Side-chain changes in a minibinder against a bacterial ester cyclase

The surface that the binder covered on this bacterial ester cyclase was built from helices and proline-rich loops. It offered nonpolar side chains, stretches of accessible backbone and some positive charge.

The target sequence was: MTRLKTQTAFSWRFACVGFCFASLINLAVARGESKMQFGKPDVLIVSADLQGERRQSLIDAAQQFYTFWNAGDPALLSRVISPSFTDRALPPGRPQGPGGPLFAFRQFTKAVPDLRCEVLQQIIVQDRVVSHLRFTGHFSGDFGSLHGHGQEVDFIATDIIRIDARGQITDNWHLEDNLTFLKQIGAVPQ

The 83-residue minibinder began as: MKEEIIKKIEEVIERLEKEKEEGKISKKTEKALNYLAKELKKSGMEGVEIFAEKLKERKGNFKYNVDFLIEILEIYLKFLKEE

Predicted structure:
Amino acid sequence: MTRLKTQTAFSWRFACVGFCFASLINLAVARGESKMQFGKPDVLIVSADLQGERRQSLIDAAQQFYTFWNAGDPALLSRVISPSFTDRALPPGRPQGPGGPLFAFRQFTKAVPDLRCEVLQQIIVQDRVVSHLRFTGHFSGDFGSLHGHGQEVDFIATDIIRIDARGQITDNWHLEDNLTFLKQIGAVPQ
Amino acid sequence: MKEEIIKKIEEVIERLEKEKEEGKISKKTEKALNYLAKELKKSGMEGVEIFAEKLKERKGNFKYNVDFLIEILEIYLKFLKEE
């Protein structure tokens, strides 16, 4: 039962004293690996001229950004986003600047509380990281005046982010398959 | 100048934590948010302006909106302190 089996902080509060540390450790390791994989790309292609600390910095910043898109932790966002961050495809109503991705996350998870972001392919050239993304979950919350009934959500997106020399994200050019999303939630006809 | 903004953010966060439980923001908090929205926008840090009216009128989920505003302010506070 997922609600009881989430192996969450609540389960850890009731963990058996002394008996099952080995079992709890194994379970925690499995959960940690699963959580890390949501921000890690399935396919990673890095330009051959990117090496050393710069290469790793780009990989790490991108992975933390997409881990944020799964975890919703503002501290994760603040570690990798530049104070000068600019959304280069700013949707109507979203504030520009480094708080914008949190606004986007909150808007989507209000509609789709179990939103997951998978990085299917990631390409790194110079200071650009291109990510082909898949968002999944269930429309069980609210989107404007629409109320969800658990409709499945499954749509793709593409991000192009720029990462500066300090390893901070300064720009995002992005496009989402909004038509598929709107059809899935019933905002427009199938 | 920057130190004044940092102090104001810290004070506003503290008041917001208290006022969240009261179900409304004070006029002092509203004025501080308006001031911070203007100053932070000069540095490209938008978003605070969305909350002054929303919290005053208690539109939507008040506690959620207070928590969200605090998260934004904490991000901006980190950036200002690390300059």

Every structure and outcome here was predicted, and none came from a binding measurement. Each variant was made from the best design so far, which we will call the baseline, and compared with it.

1. We begin with M45→R, in a binder loop, where methionine grazed target P83 and P98. The variant ranked far worse and could not be placed reliably on the target. The methionine's faint contacts did not explain so large a loss.

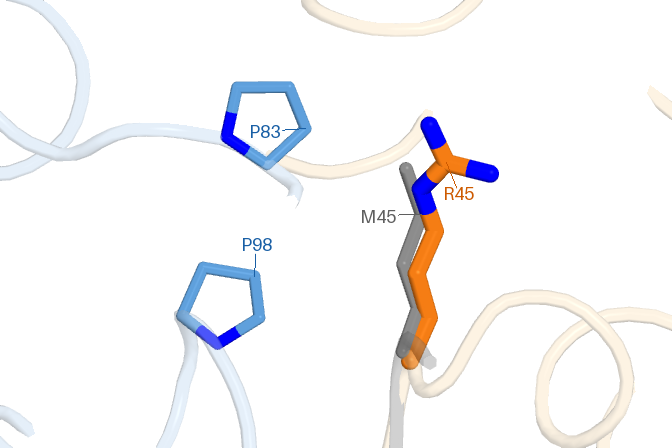
M45→R is overlaid on the baseline pose near target P83 and P98, with the old side chain gray, the new one orange and target residues blue. Only one of the repeated predictions is pictured each time, with dashes for its possible hydrogen bonds; a bond that most other predictions lack is treated as absent in the text.

2. In the binder's fourth helix, E71→R replaced a glutamate that rested against target P74 and formed a salt bridge with R106. The change was predicted to be strongly deleterious. No dependable pose emerged, plausibly because two arginines now repelled each other.

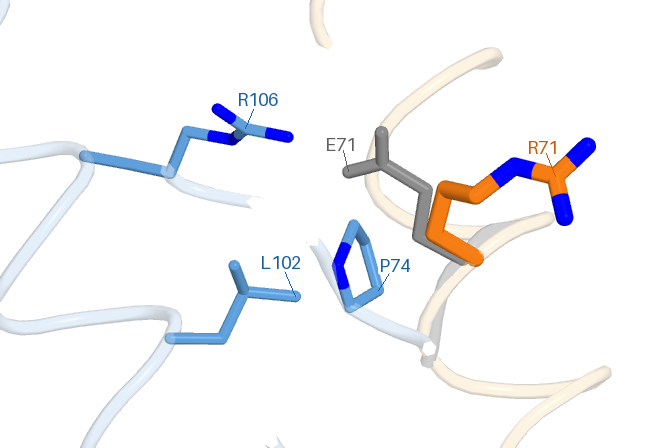
E71→R is overlaid near target P74, L102 and R106.

3. E71→F put an aromatic ring in the same place, beside target P74 and R106. By the score, this variant was far inferior. Its placement was uncertain, and added nonpolar surface apparently could not substitute for the charge pair.

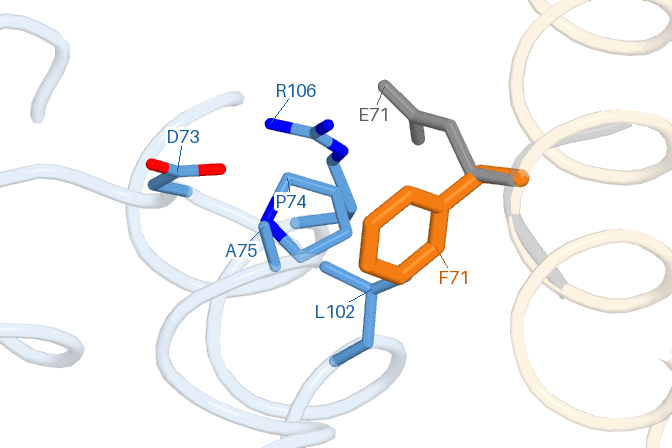
E71→F is overlaid near target P74, L102 and R106.

4. Binder loop residue E46 lay against target P95 and Q96 and hydrogen-bonded to the Q96 backbone. With E46→R, the design was expected to be a much weaker binder. It found no clear pose, perhaps because the longer, positive side chain disturbed the fit between the loops.

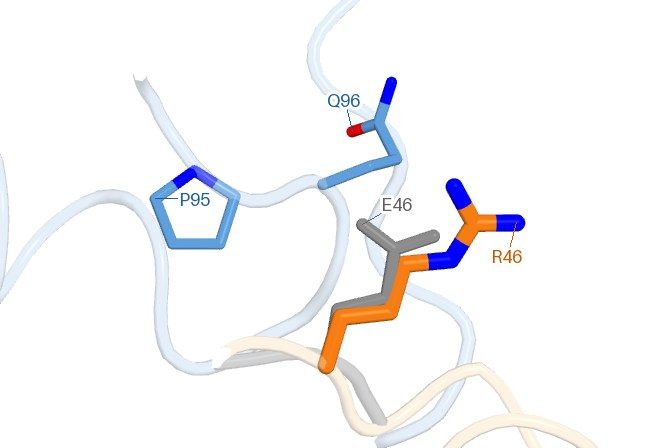
E46→R is overlaid beside target P95 and Q96.

5. I50→P altered the binder's third helix, where isoleucine touched target P95 and F103. It ranked far worse, with no trustworthy placement. Proline lacks a backbone amide hydrogen, so it may have distorted the helix as well as removing nonpolar contact.

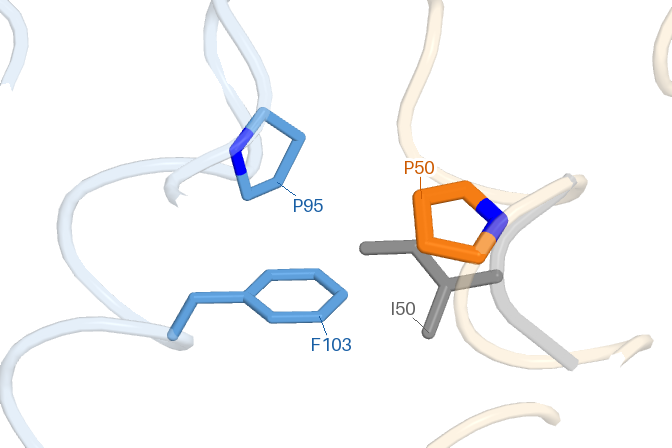
I50→P is overlaid beside target P95 and F103.

6. G47→F and I50→V came together. The binder's loop glycine skimmed target P95 and F103, while the isoleucine sat against both. The pair was predicted to be highly deleterious, and the pose was unresolved. Crowding by the ring or the shorter reach of valine could have been responsible.

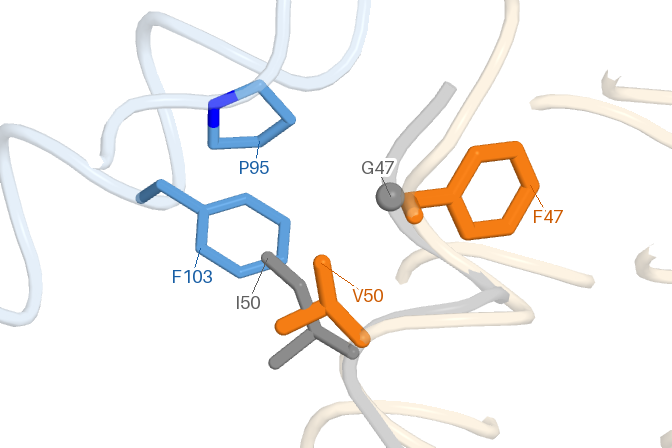
G47→F and I50→V are overlaid near target P95 and F103.

7. K78→L and F79→D changed the binder's fourth helix. The lysine had brushed target S78 and R79, and the phenylalanine had covered target S78, I81, P83 and P98. This variant ranked far worse and lacked a reliable pose. Charge on a largely nonpolar patch was a likely cost, although the two changes were not separated.

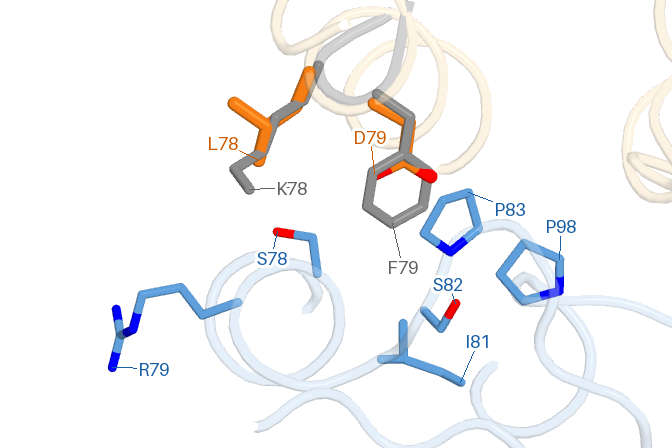
K78→L and F79→D are overlaid near target S78, R79, I81, P83 and P98.

8. In the same helix, Y64→E and I75→L replaced a tyrosine against target R106 and an isoleucine against target P74 and S78. The variant was superior by the score and became the baseline. In a shifted pose, E64 formed a salt bridge with target K110, and L75 met target S78 and P98, while several other contacts lapsed. Either change could have supplied the gain.

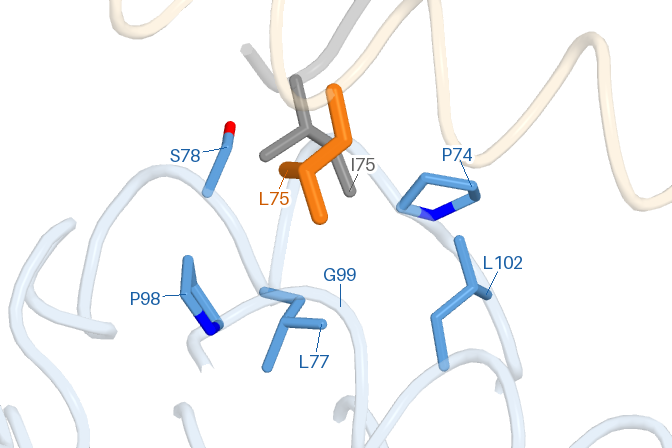
I75→L is shown among target P74, S78 and P98.

9. M45→R was now made on this baseline, where the binder's methionine only brushed target P98. It ranked far better and was carried forward. Arginine lay against P98 and hydrogen-bonded to the target's P83 backbone. The pose moved, bringing binder I50 against target F103 and letting binder Y76 bond to the G99 backbone. The same change had fared badly in variant 1, so its benefit probably depended on the geometry set up by variant 8.

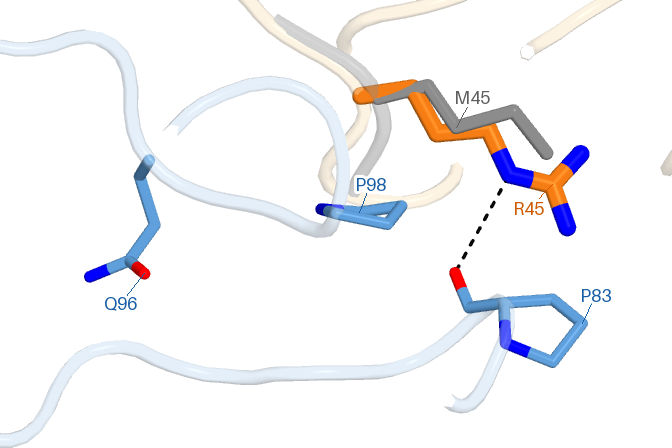
M45→R is shown with target P83, Q96 and P98.

10. E71→Q removed the charge from the binder glutamate that touched target P74 and paired with R106. A much weaker binder was expected. Glutamine kept the P74 contact but lost the salt bridge, and in the shifted pose binder R45 lost its hydrogen bond. Together with variants 2 and 3, this suggested a need for negative charge here.

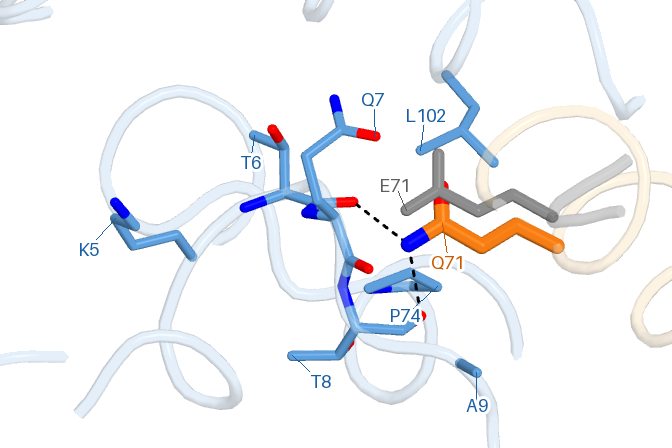
E71→Q is shown with target P74, L102 and the stretch from K5 to A9.

11. R45→I exchanged the binder arginine, which engaged target P98 and the P83 backbone, for a branched hydrocarbon. The result was far inferior by the score. Isoleucine hardly reached either proline, the pose moved, and the contacts that binder I50 and Y76 had gained in variant 9 disappeared. Arginine's length and polar tip may have helped hold that arrangement.

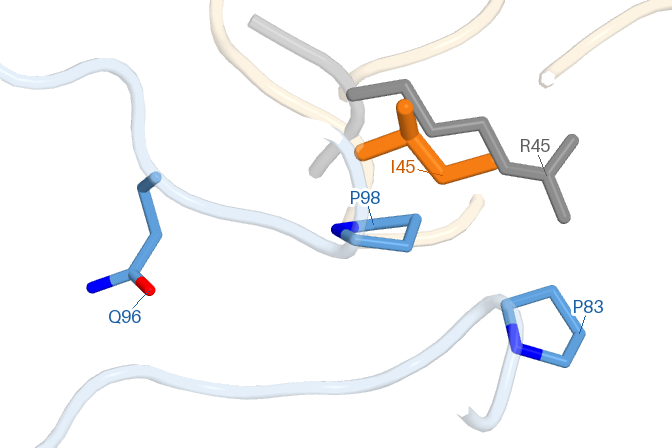
R45→I appears beside target P83, Q96 and P98.

12. F79→K replaced the binder ring that lay over target S78, P83 and P98. This was predicted to be severely deleterious, and no convincing pose remained. A flexible, charged chain was probably a poor match for the proline rings.

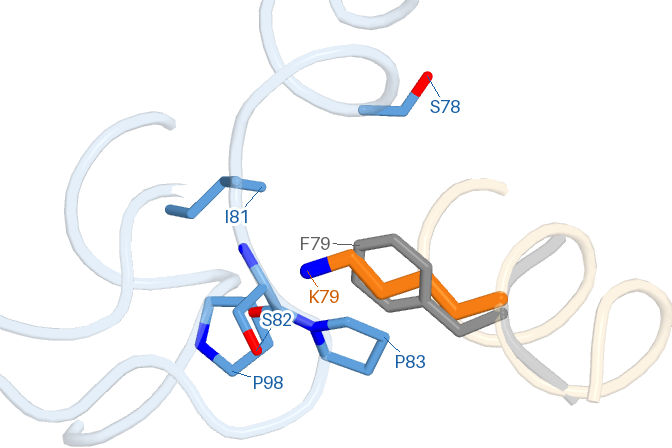
F79→K is overlaid near target S78, P83 and P98.

13. In the binder's third helix, F51→L trimmed a side chain that touched target F103. The variant ranked better and became the baseline. Leucine kept that contact, while binder F68 gained target L102 and F103, and binder I72 gained L102. The smaller residue may have let its neighbors settle closer, outweighing losses that included the binder's R45 hydrogen bond and E64 salt bridge.

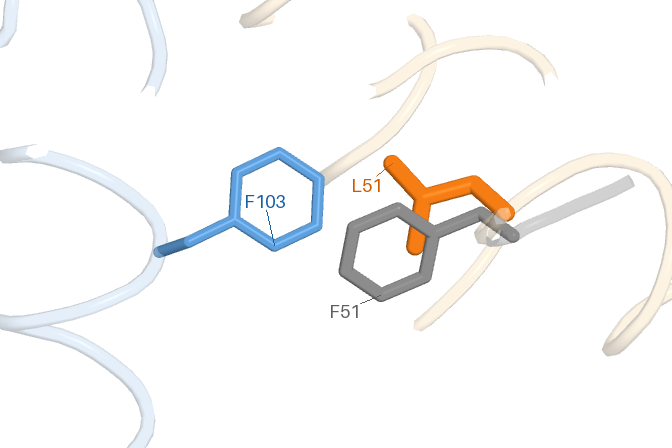
F51→L appears beside target F103.

14. Binder Y76, in the fourth helix, rested on target G99 and hydrogen-bonded to its backbone. Y76→F was expected to give a weaker binder. The ring still met G99 but the bond was gone, which pointed to a useful role for the hydroxyl.

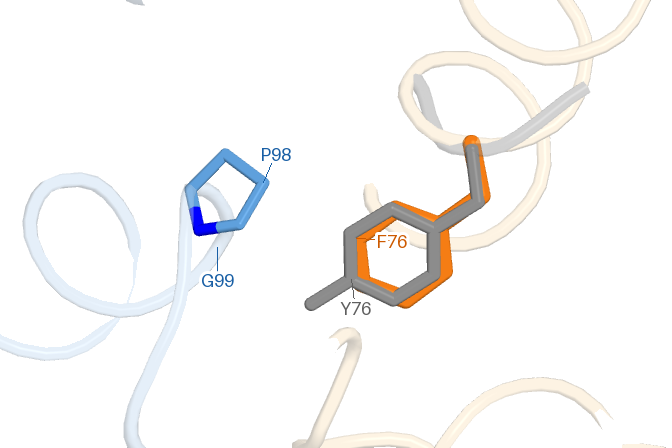
Y76→F is shown with target P98 and G99.

15. F79→N put a small amide where the binder's ring touched target P83 and P98. It was inferior by the score. Asparagine kept only P83, and new contacts elsewhere, including a hydrogen bond from binder K78 to target S78, apparently did not make up for the ring.

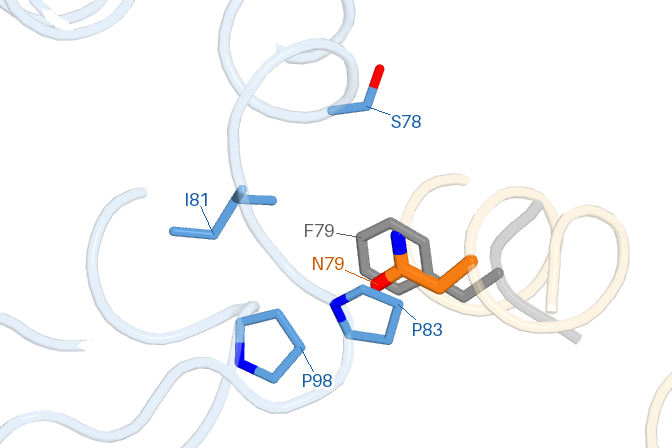
F79→N appears among target S78, I81, P83 and P98.

16. R45→N shortened the binder loop residue that lay against target P98. The variant ranked far worse. Asparagine still touched P98, while contact with target G99 passed from the binder's Y76 ring to I72. These small differences did not readily explain the size of the loss.

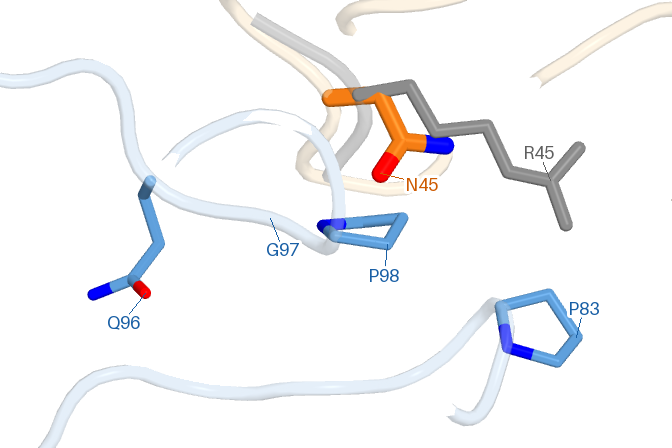
R45→N is shown with target P83, Q96, G97 and P98.

17. F68→S removed a ring in the binder's fourth helix that spanned target L102, F103 and R106. The change was predicted to be strongly deleterious. Serine reached only F103, the pose shifted, and binder I72 and E71 lost contact with target L102 and P74, respectively. The ring had probably anchored this part of the helix.

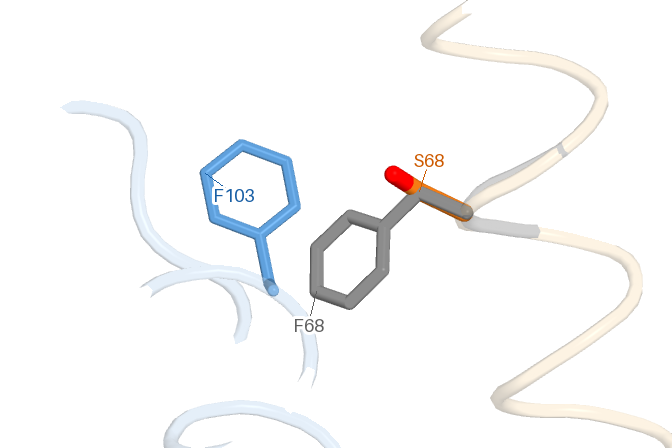
F68→S is shown beside target F103, with the old binder laid onto the new pose.

The best design overall was variant 13, which carried M45→R, F51→L, Y64→E and I75→L. It ranked far better than the start, and its interface was predicted with confidence.

Its sequence was: MKEEIIKKIEEVIERLEKEKEEGKISKKTEKALNYLAKELKKSGREGVEILAEKLKERKGNFKENVDFLIEILELYLKFLKEE

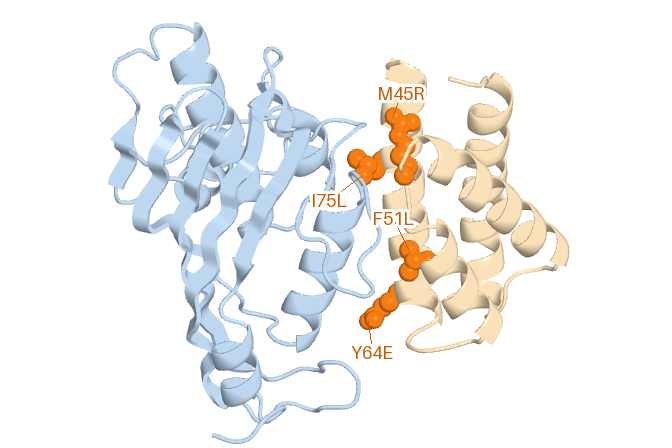
The final complex is shown with the target pale blue, the binder pale orange and the side chains that differ from the start as orange spheres.

So what did this target want from a binder? The predictions favored nonpolar cover over target L102 and F103, supplied by binder I50, L51, F68 and I72, with a large ring at 68 and leucine preferred to phenylalanine at 51. They also favored an aromatic ring at binder 79 against target P83 and P98.

Among the binder's polar contacts, they favored a negative charge at 71 facing target R106, glutamate at 46 beside the Q96 backbone, and tyrosine at 76 bonding to the G99 backbone. Arginine at binder 45 helped only once E64 and L75 were present, and those two were tested only as a pair. The changes to avoid, by these predictions, were removing the charge at 71, reversing it at 46, putting proline at 50, shortening the established arginine at 45, and trading the rings at 68 or 79 for polar side chains.